User: The target is a DUF424 domain-containing protein from Candidatus Woesearchaeota.

Target sequence: MKMIVKTHKTHDGRRVIAVCDSEILGKKFEDKGMQLDLSCSFYKGDEKTDEELLEELKRPGSVNIVGEKSIKFFVERGLIDKNSVIRIKNVPHAQCVLMG

Starting nanobody, numbered sequentially: QVQLVESGGGLVQAGGSLRLSCAASGFTGTIVLMRWYRQAPGKEREWVAAIFVRAGEIYYADSVKGRFTISRDNAKNTVYLQMNSLKPEDTAVYYCNVLSRDSNGRLYFYWGQGTQVTVSA

This is the structural model for those sequences.
């Protein structure tokens, strides 16, 4: 399985990277007043290889990660702590920041 | 004081071998990922190889697969690049790059100063 990756630039030039599992793109999840909305353009990127995604991690920015497979990739590699993962309708979500 | 010290570069004939080292010290956080990059004259810096410290997963650029081997010494926080079957196209300054995670979960990346590799025909 490949992750769907979209890189955004803010008006001040910083990068915001959206990463999600291909099978959940376009879906919305809501539980207990919290919402994950994967139907918006923020997550609508392209399939990337592991190497292509890792290249994005050499510049300052932030990464928003949604889905079991995407979260597993980041946790197993030590890029995020498993305790920082939040679940909405049993869909995991986390964020990490690259300081530079 | 974070330090990355590269060594092992030099002049070698095509078909030869070199072994690069990058010793990482002074980190207070957890080293997550160690990478090698290279920059040939007139070209942009390009990725060569990567190794994740915890999981041990290894990645290579297509141009070096089967010729270069990345490895590390767990006891010394040192990453190596064994370069075999060298070609003139491998001539470049080779840079070490390290990604670490602090106690707040923030990721930081660091670059070494580089070591020159020159491969003569």
């Amino acid at each position: 399985m490949k992750m769907i990756v979209k890189t955004h630039k803010t008006h001040d030039g910083r990068r915001v990277i959206a990463v999600c599992d291909s099978e959940i793109l376009g879906k919305k999840f809501e539980d207990k007043g919290m919402q994950l909305d994967l139907s918006c353009s923020f997550y609508k990127g392209d399939e990337k290889t592991d190497e292509e995604l890792l290249e994005e991690l050499k510049r300052p920015g932030s990464v928003n990660i949604v889905g079991e497979k995407s979260i597993k990739f980041f946790v197993e590699r030590g890029l995020i702590d498993k305790n920082s993962v939040i679940r909405i309708k049993n869909v995991p979500h986390a964020q990490c920041v690259l300081m530079g | 004081q974070v330090q990355l010290v590269e060594s092992g570069g030099g002049l070698v004939q095509a078909g030869g071998s070199l072994r690069l080292s990058c010793a990482a010290s002074g980190f207070t956080g957890t080293i997550v990922l160690m990478r090698w990059y290279r920059q040939a004259p007139g070209k942009e810096r390009e990725w060569v190889a990567a190794i994740f410290v915890r999981a041990g997963e290894i990645y290579y650029a297509d141009s070096v697969k089967g010729r270069f081997t990345i490895s590390r010494d767990n006891a010394k926080n040192t990453v190596y690049l064994q370069m075999n079957s060298l070609k003139p196209e491998d001539t470049a300054v080779y840079y070490c790059n390290v990604l670490s995670r602090d106690s707040n979960g923030r990721l930081y990346f660091y670059w070494g100063q580089g070591t020159q590799v020159t491969v003569s025909a």

Advisor: All structures and effects described here come from computation, not from experiment.

User: The first step is E57R, in the binder's CDR2, where E57 forms a salt bridge with target R77. What is the predicted net effect on binding?

Advisor: A large net loss, with no reliable pose found. Reversing the charge probably turns attraction to R77 into repulsion. The starting design remains the template, the best design so far, on which each edit is made.

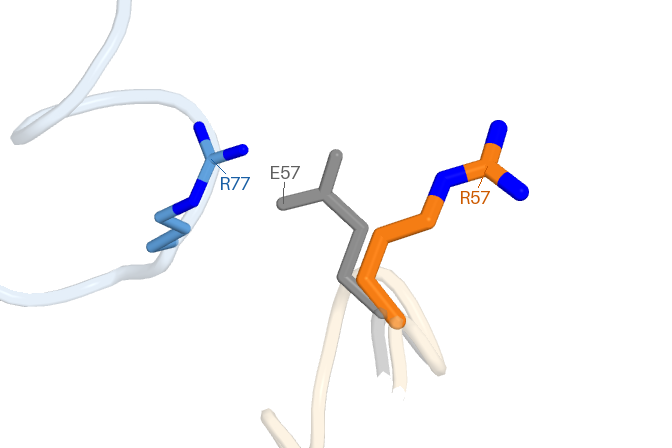
E57R overlaid on the template's pose near target R77, with the old side chain gray, the new one orange and target residues blue. In every panel, a dashed line is a polar contact in that particular model; the text goes by what most predictions agree on, which may be fewer bonds.

User: In CDR3, L107 rests on target L98 and makes backbone-to-backbone hydrogen bonds with V97 and M99. What is the modelled effect of L107I?

Advisor: Neutral. Isoleucine keeps the same contacts, as suits a hydrophobic side chain of equal size. The template keeps leucine.

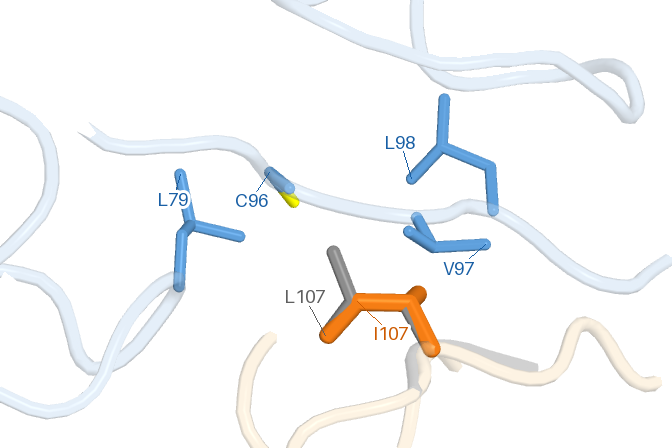
L107I beside target L79, C96, V97 and L98.

User: Is L107F, at that same position against target L98, expected to sacrifice binding strength?

Advisor: Yes, heavily, and the complex can no longer be placed with confidence. The rigid ring may be too bulky to let the backbones pair.

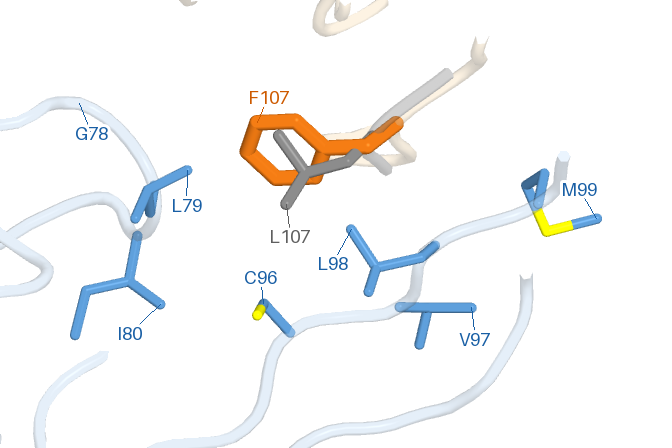
L107F among target residues including L79, C96, V97 and L98.

User: F52 in CDR2 lies against target L54, R77 and L79. What net change is predicted for F52R?

Advisor: A large loss, again without a dependable pose. Arginine likely puts a charge against the target's leucines and close to its positive R77, where an aromatic ring is better suited.

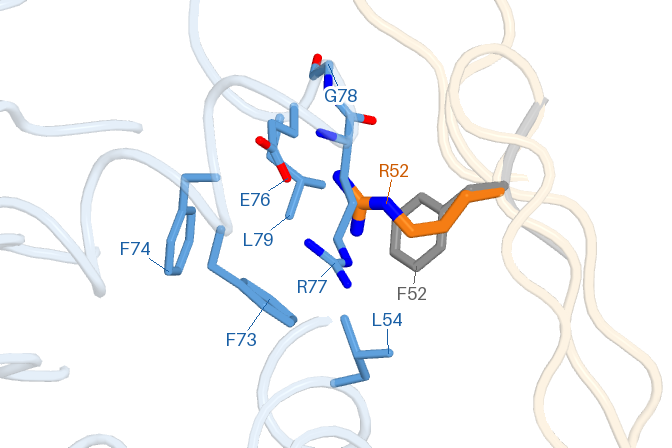
F52R superimposed on the template's pose, near target L54, R77 and L79.

User: A55, also in CDR2, only grazes target E76. How does A55L affect computed binding?

Advisor: Positive. Leucine reaches target E76 and R77, probably covering the nonpolar stems of their side chains. Elsewhere, binder R101 meets target D81 and binder L107 meets target L79, although binder Y59 loses its hydrogen bond to R77 and binder E57 sits near the like-charged target D50. A55L joins the template.

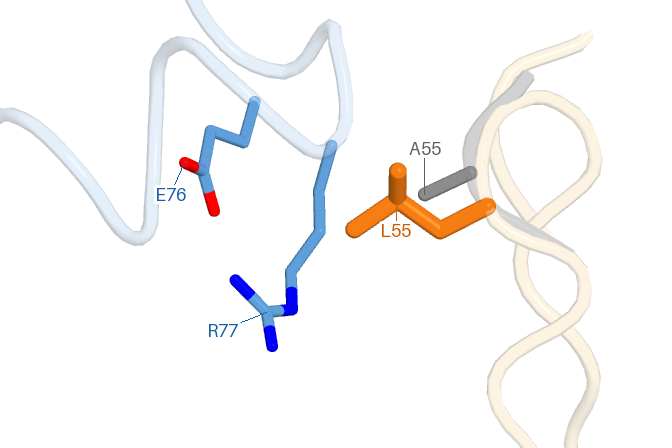
A55L next to target E76 and R77.

User: So binder E57 now lies near target D50 while bridging to R77. Does E57L cost predicted binding strength?

Advisor: Yes, a great deal. Leucine still touches R77 but cannot form the salt bridge, and the binder's W47 and R101 lose contacts too. The bridge seems to be worth more than relief from any repulsion by D50.

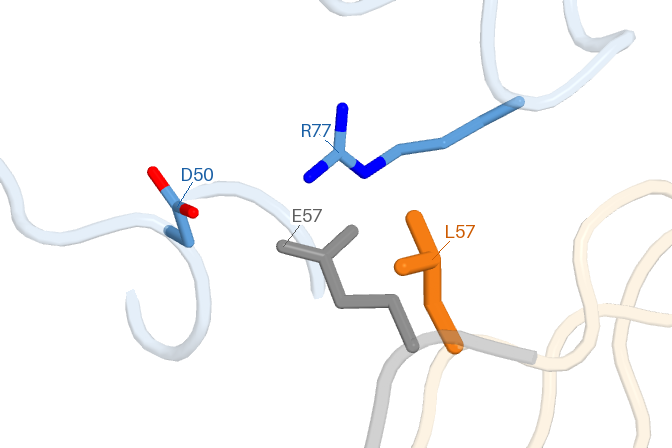
E57L with target D50 and R77.

User: F109 in CDR3 covers target K58, R59, P60 and G100. What is the expected net effect of F109D?

Advisor: A net loss. Aspartate gives up that packing and makes only a backbone hydrogen bond with G100, while binder R35 and R101 lose hydrogen bonds to the target's backbone. Despite the positive charges nearby, this patch apparently prefers a broad nonpolar partner.

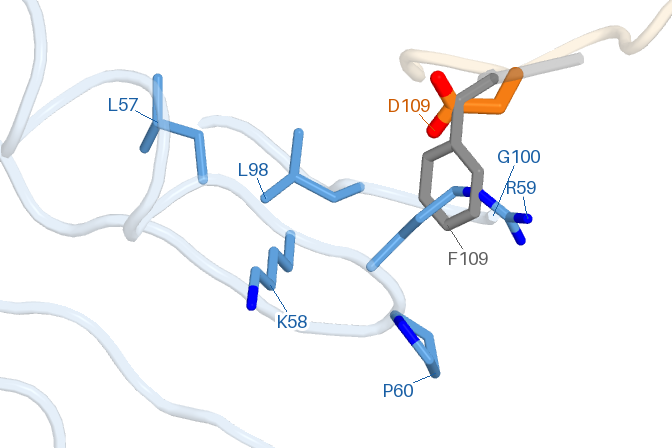
F109D near target K58, R59, P60 and G100.

User: Binder L99 in CDR3 just brushes target L57 and L79. What is the modelled effect of L99G?

Advisor: Negative. Glycine makes no lasting contact. Binder L107 and F109 pick up packing, but binder V32 loses target L79, and binder R101 loses target I80 and D81. Leucine may support its neighbors, which a flexible glycine would do poorly.

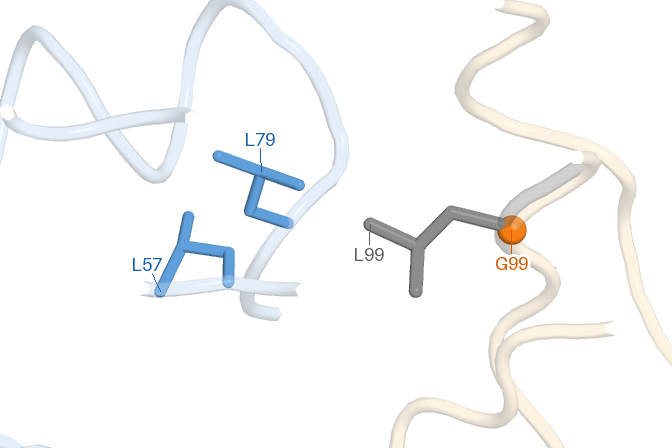
L99G with target L57 and L79.

User: R35, in the binder's CDR1, hydrogen-bonds to the backbone of target L54 and L57. Is strength predicted to suffer with R35L?

Advisor: No, it improves. Leucine packs against target K58, as does the binder's framework residue W47, while binder L99 reaches target L98 and binder L107 reaches C96. Binder Y37 loses its hydrogen bond to target E55 and its contact with K58, and W47 leaves target E51. Removing a partly buried charge beside K58 plausibly outweighs these losses. R35L is carried forward.

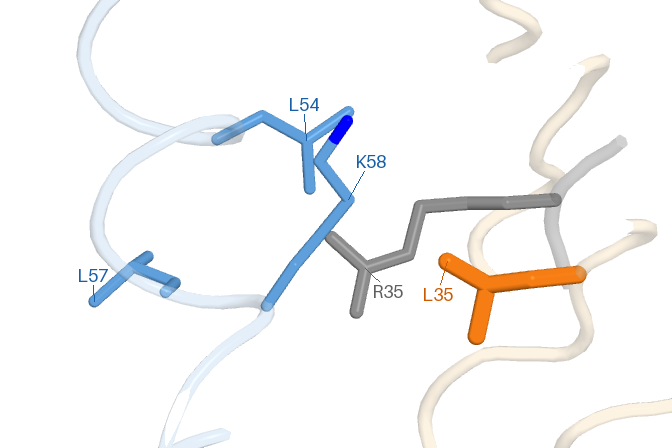
R35L beside target L54, L57 and K58.

User: Binder R54 in CDR2 touches target R77 and hydrogen-bonds to the backbone of V75. What net effect is computed for R54Q?

Advisor: No net effect. Glutamine keeps the bond to V75, adds one to the backbone of target E76 and leans on E76 instead of R77. A neutral hydrogen-bond donor seems sufficient, but the template retains arginine.

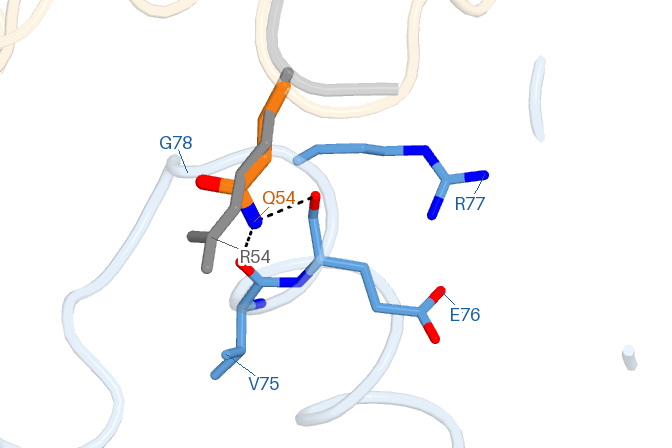
R54Q with target V75, E76, R77 and G78.

User: Binder F109 now contacts target K58, R59, P60 and L98. What is predicted for F109L?

Advisor: Negative, strongly so. Leucine only skims target K58 and G100, and binder L99 loses target L98. Taken with the aspartate result, this suggests that the site needs the ring's breadth, and that hydrophobicity alone is not enough.

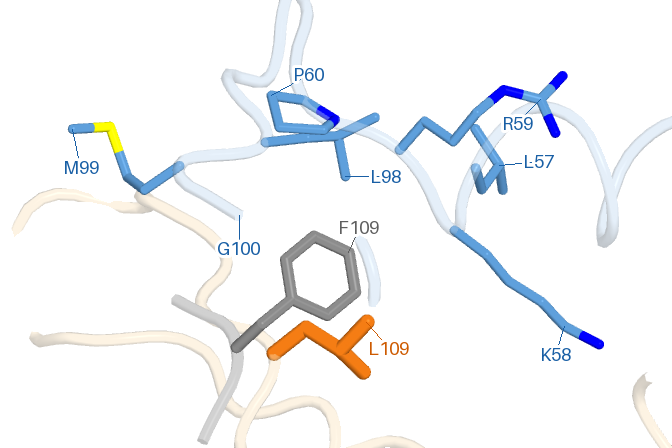
F109L near target K58, R59, P60, L98 and G100.

User: R101 in CDR3 hydrogen-bonds to the backbone of target G78 and rests on I80. Does R101L give up modelled strength?

Advisor: Yes, a large amount. Leucine makes only faint contact with the target loop from G78 to D81. It probably lacks the reach, and its side chain has no donor for a backbone carbonyl.

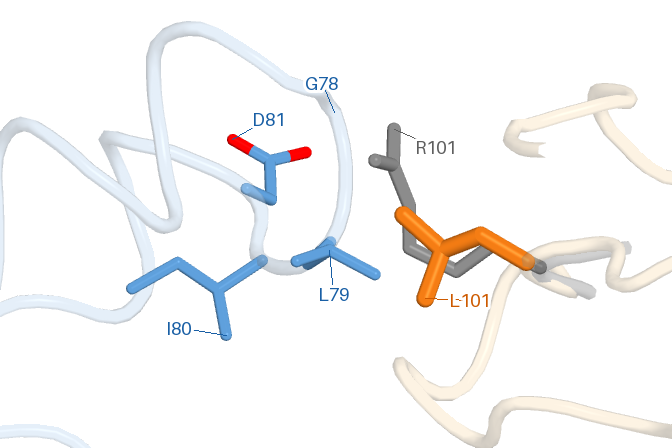
R101L facing target G78, L79, I80 and D81.

User: R106, further along CDR3, lies on target M99. What is the expected net result of R106L?

Advisor: No net change. Leucine touches target V97 as well as M99, while binder L107 loses target C96. Arginine's nonpolar stem may already do the same job, and it stays in the template.

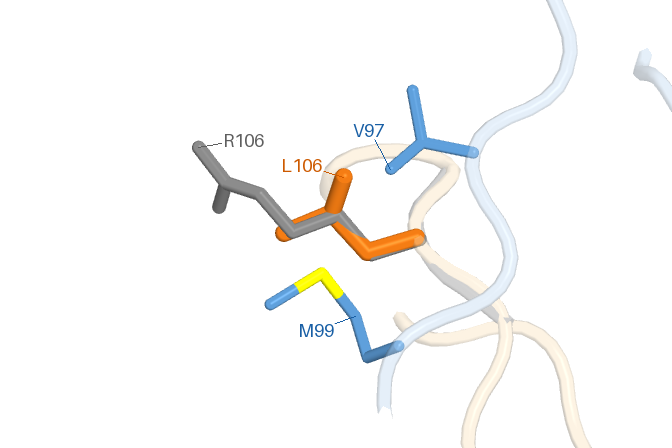
R106L with target V97 and M99.

User: Binder L107 now packs against target L79, C96 and L98, and still pairs with the backbone of V97 and M99. The computed effect of L107S?

Advisor: Neutral. Serine loses the packing but keeps the backbone pairing. Binder R106 gains target V97, and binder F109 loses target L98. The pairing appears to matter more than filling this space. The template is unchanged.

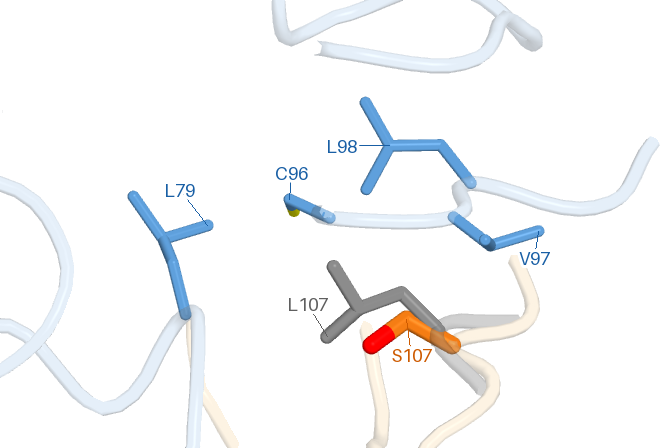
L107S beside target L79, C96, V97 and L98.

User: Would L107R, replacing the same leucine against target L79, C96 and L98, sacrifice predicted strength?

Advisor: Yes, severely. Arginine hydrogen-bonds to the backbone of L79 and packs along C96 to L98, but the pairing with V97 is gone. Binder R101 and F109 also lose packing, though F109 gains a backbone bond to target M99. A long, charged side chain likely distorts the fit along this strand.

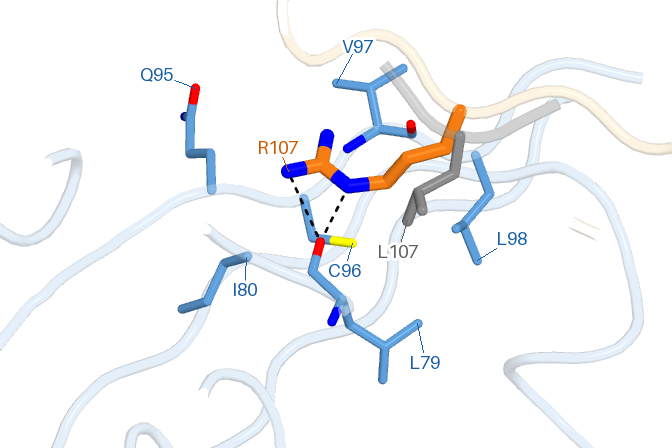
L107R among target residues including L79, C96, V97 and L98.

User: And L107P, where the binder's leucine pairs with target V97 and M99? What is the modelled net effect?

Advisor: A large net loss, with no trustworthy pose. Proline has no backbone NH to donate and restricts the chain's shape, so it probably breaks the pairing.

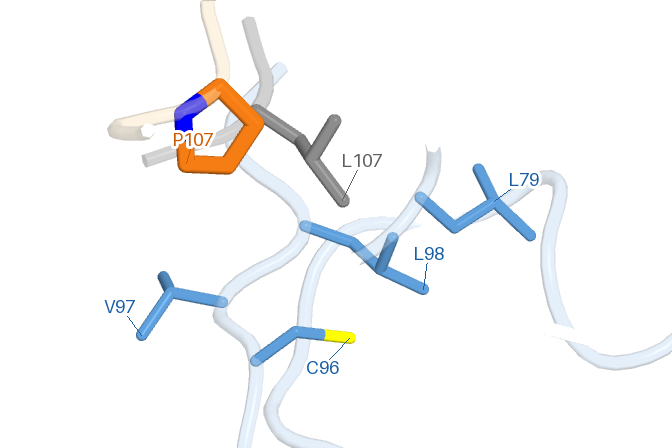
L107P with target L79, C96, V97 and L98.

User: Back in CDR2, L55 lies across target E76 and R77. What is the expected effect of L55T?

Advisor: Negative, by a wide margin. Threonine holds on to R77 but loses E76. Like the original alanine, it seems too short to cover both.

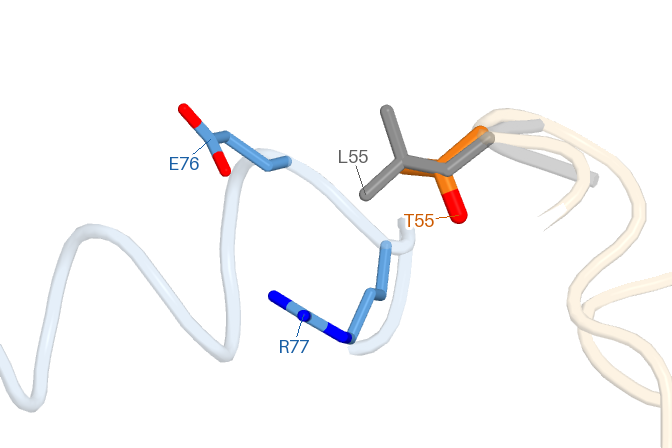
L55T next to target E76 and R77.

User: L107K puts lysine where the binder's leucine meets target L79, C96 and L98. Is strength sacrificed in the prediction?

Advisor: Yes, substantially. Lysine keeps that packing and hydrogen-bonds to the backbone of L79, but loses the pairing with target V97, as arginine does. Binder R101, R106 and F109 all shed contacts. Again, a long, positive side chain appears to disturb the strand.

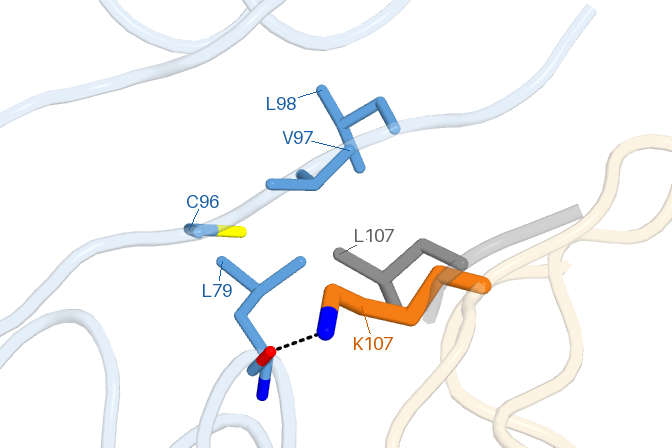
L107K with target L79, C96, V97 and L98.

User: D102 in CDR3 makes no persistent contact with the target. What net effect is predicted for D102I?

Advisor: A net gain. Isoleucine has no persistent contact either, but new backbone hydrogen bonds join binder G105 to target V97 and binder F109 to target M99, while binder R101 leaves target I80. The effect looks indirect, perhaps through a CDR3 shape that extends the pairing. D102I enters the template.

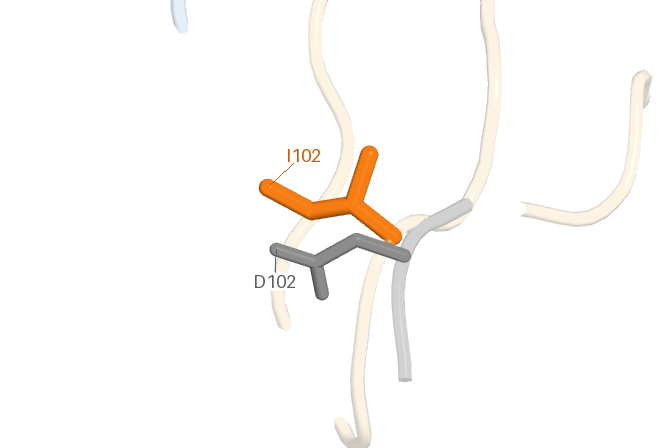
D102I, with no target residue close enough to be drawn.

User: Which design is best overall, and what does this target want from a binder?

Advisor: The best is R35L/A55L/D102I, predicted to bind far better than the start, with a confidently modelled interface.

Final sequence: QVQLVESGGGLVQAGGSLRLSCAASGFTGTIVLMLWYRQAPGKEREWVAAIFVRLGEIYYADSVKGRFTISRDNAKNTVYLQMNSLKPEDTAVYYCNVLSRISNGRLYFYWGQGTQVTVSA

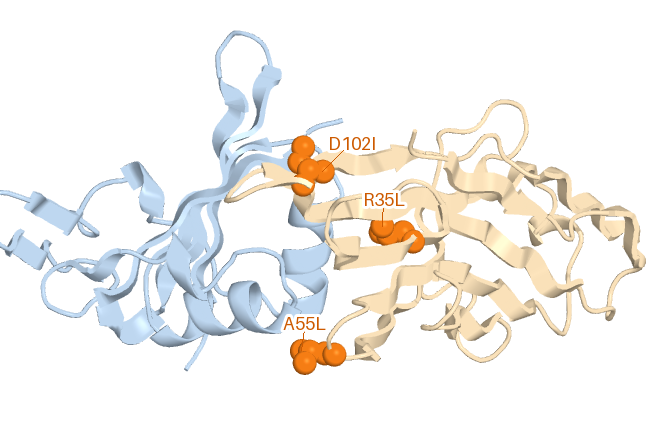
The whole final complex, with the target pale blue, the binder pale orange and the side chains that differ from the start as orange spheres.

The predictions favor a CDR3 that pairs its backbone with target V97 and M99. Binder position 107 accepts leucine, isoleucine or serine, but not phenylalanine, arginine, lysine or proline. Around it, they favor an aromatic ring at 109 over target K58 to P60, arginine at 101 for the backbone of target G78, leucine over glycine at 99 and isoleucine over aspartate at 102.

Around target R77, they favor phenylalanine at binder position 52, leucine at 55 and glutamate at 57 for the salt bridge. Against target K58, leucine at binder position 35 does better than arginine. Binder positions 54 and 106 look more forgiving, accepting glutamine and leucine respectively. The changes to avoid are positive charge at 52 or 57, loss of the salt bridge, smaller side chains at 55, 101 or 109, and anything that disrupts the backbone pairing.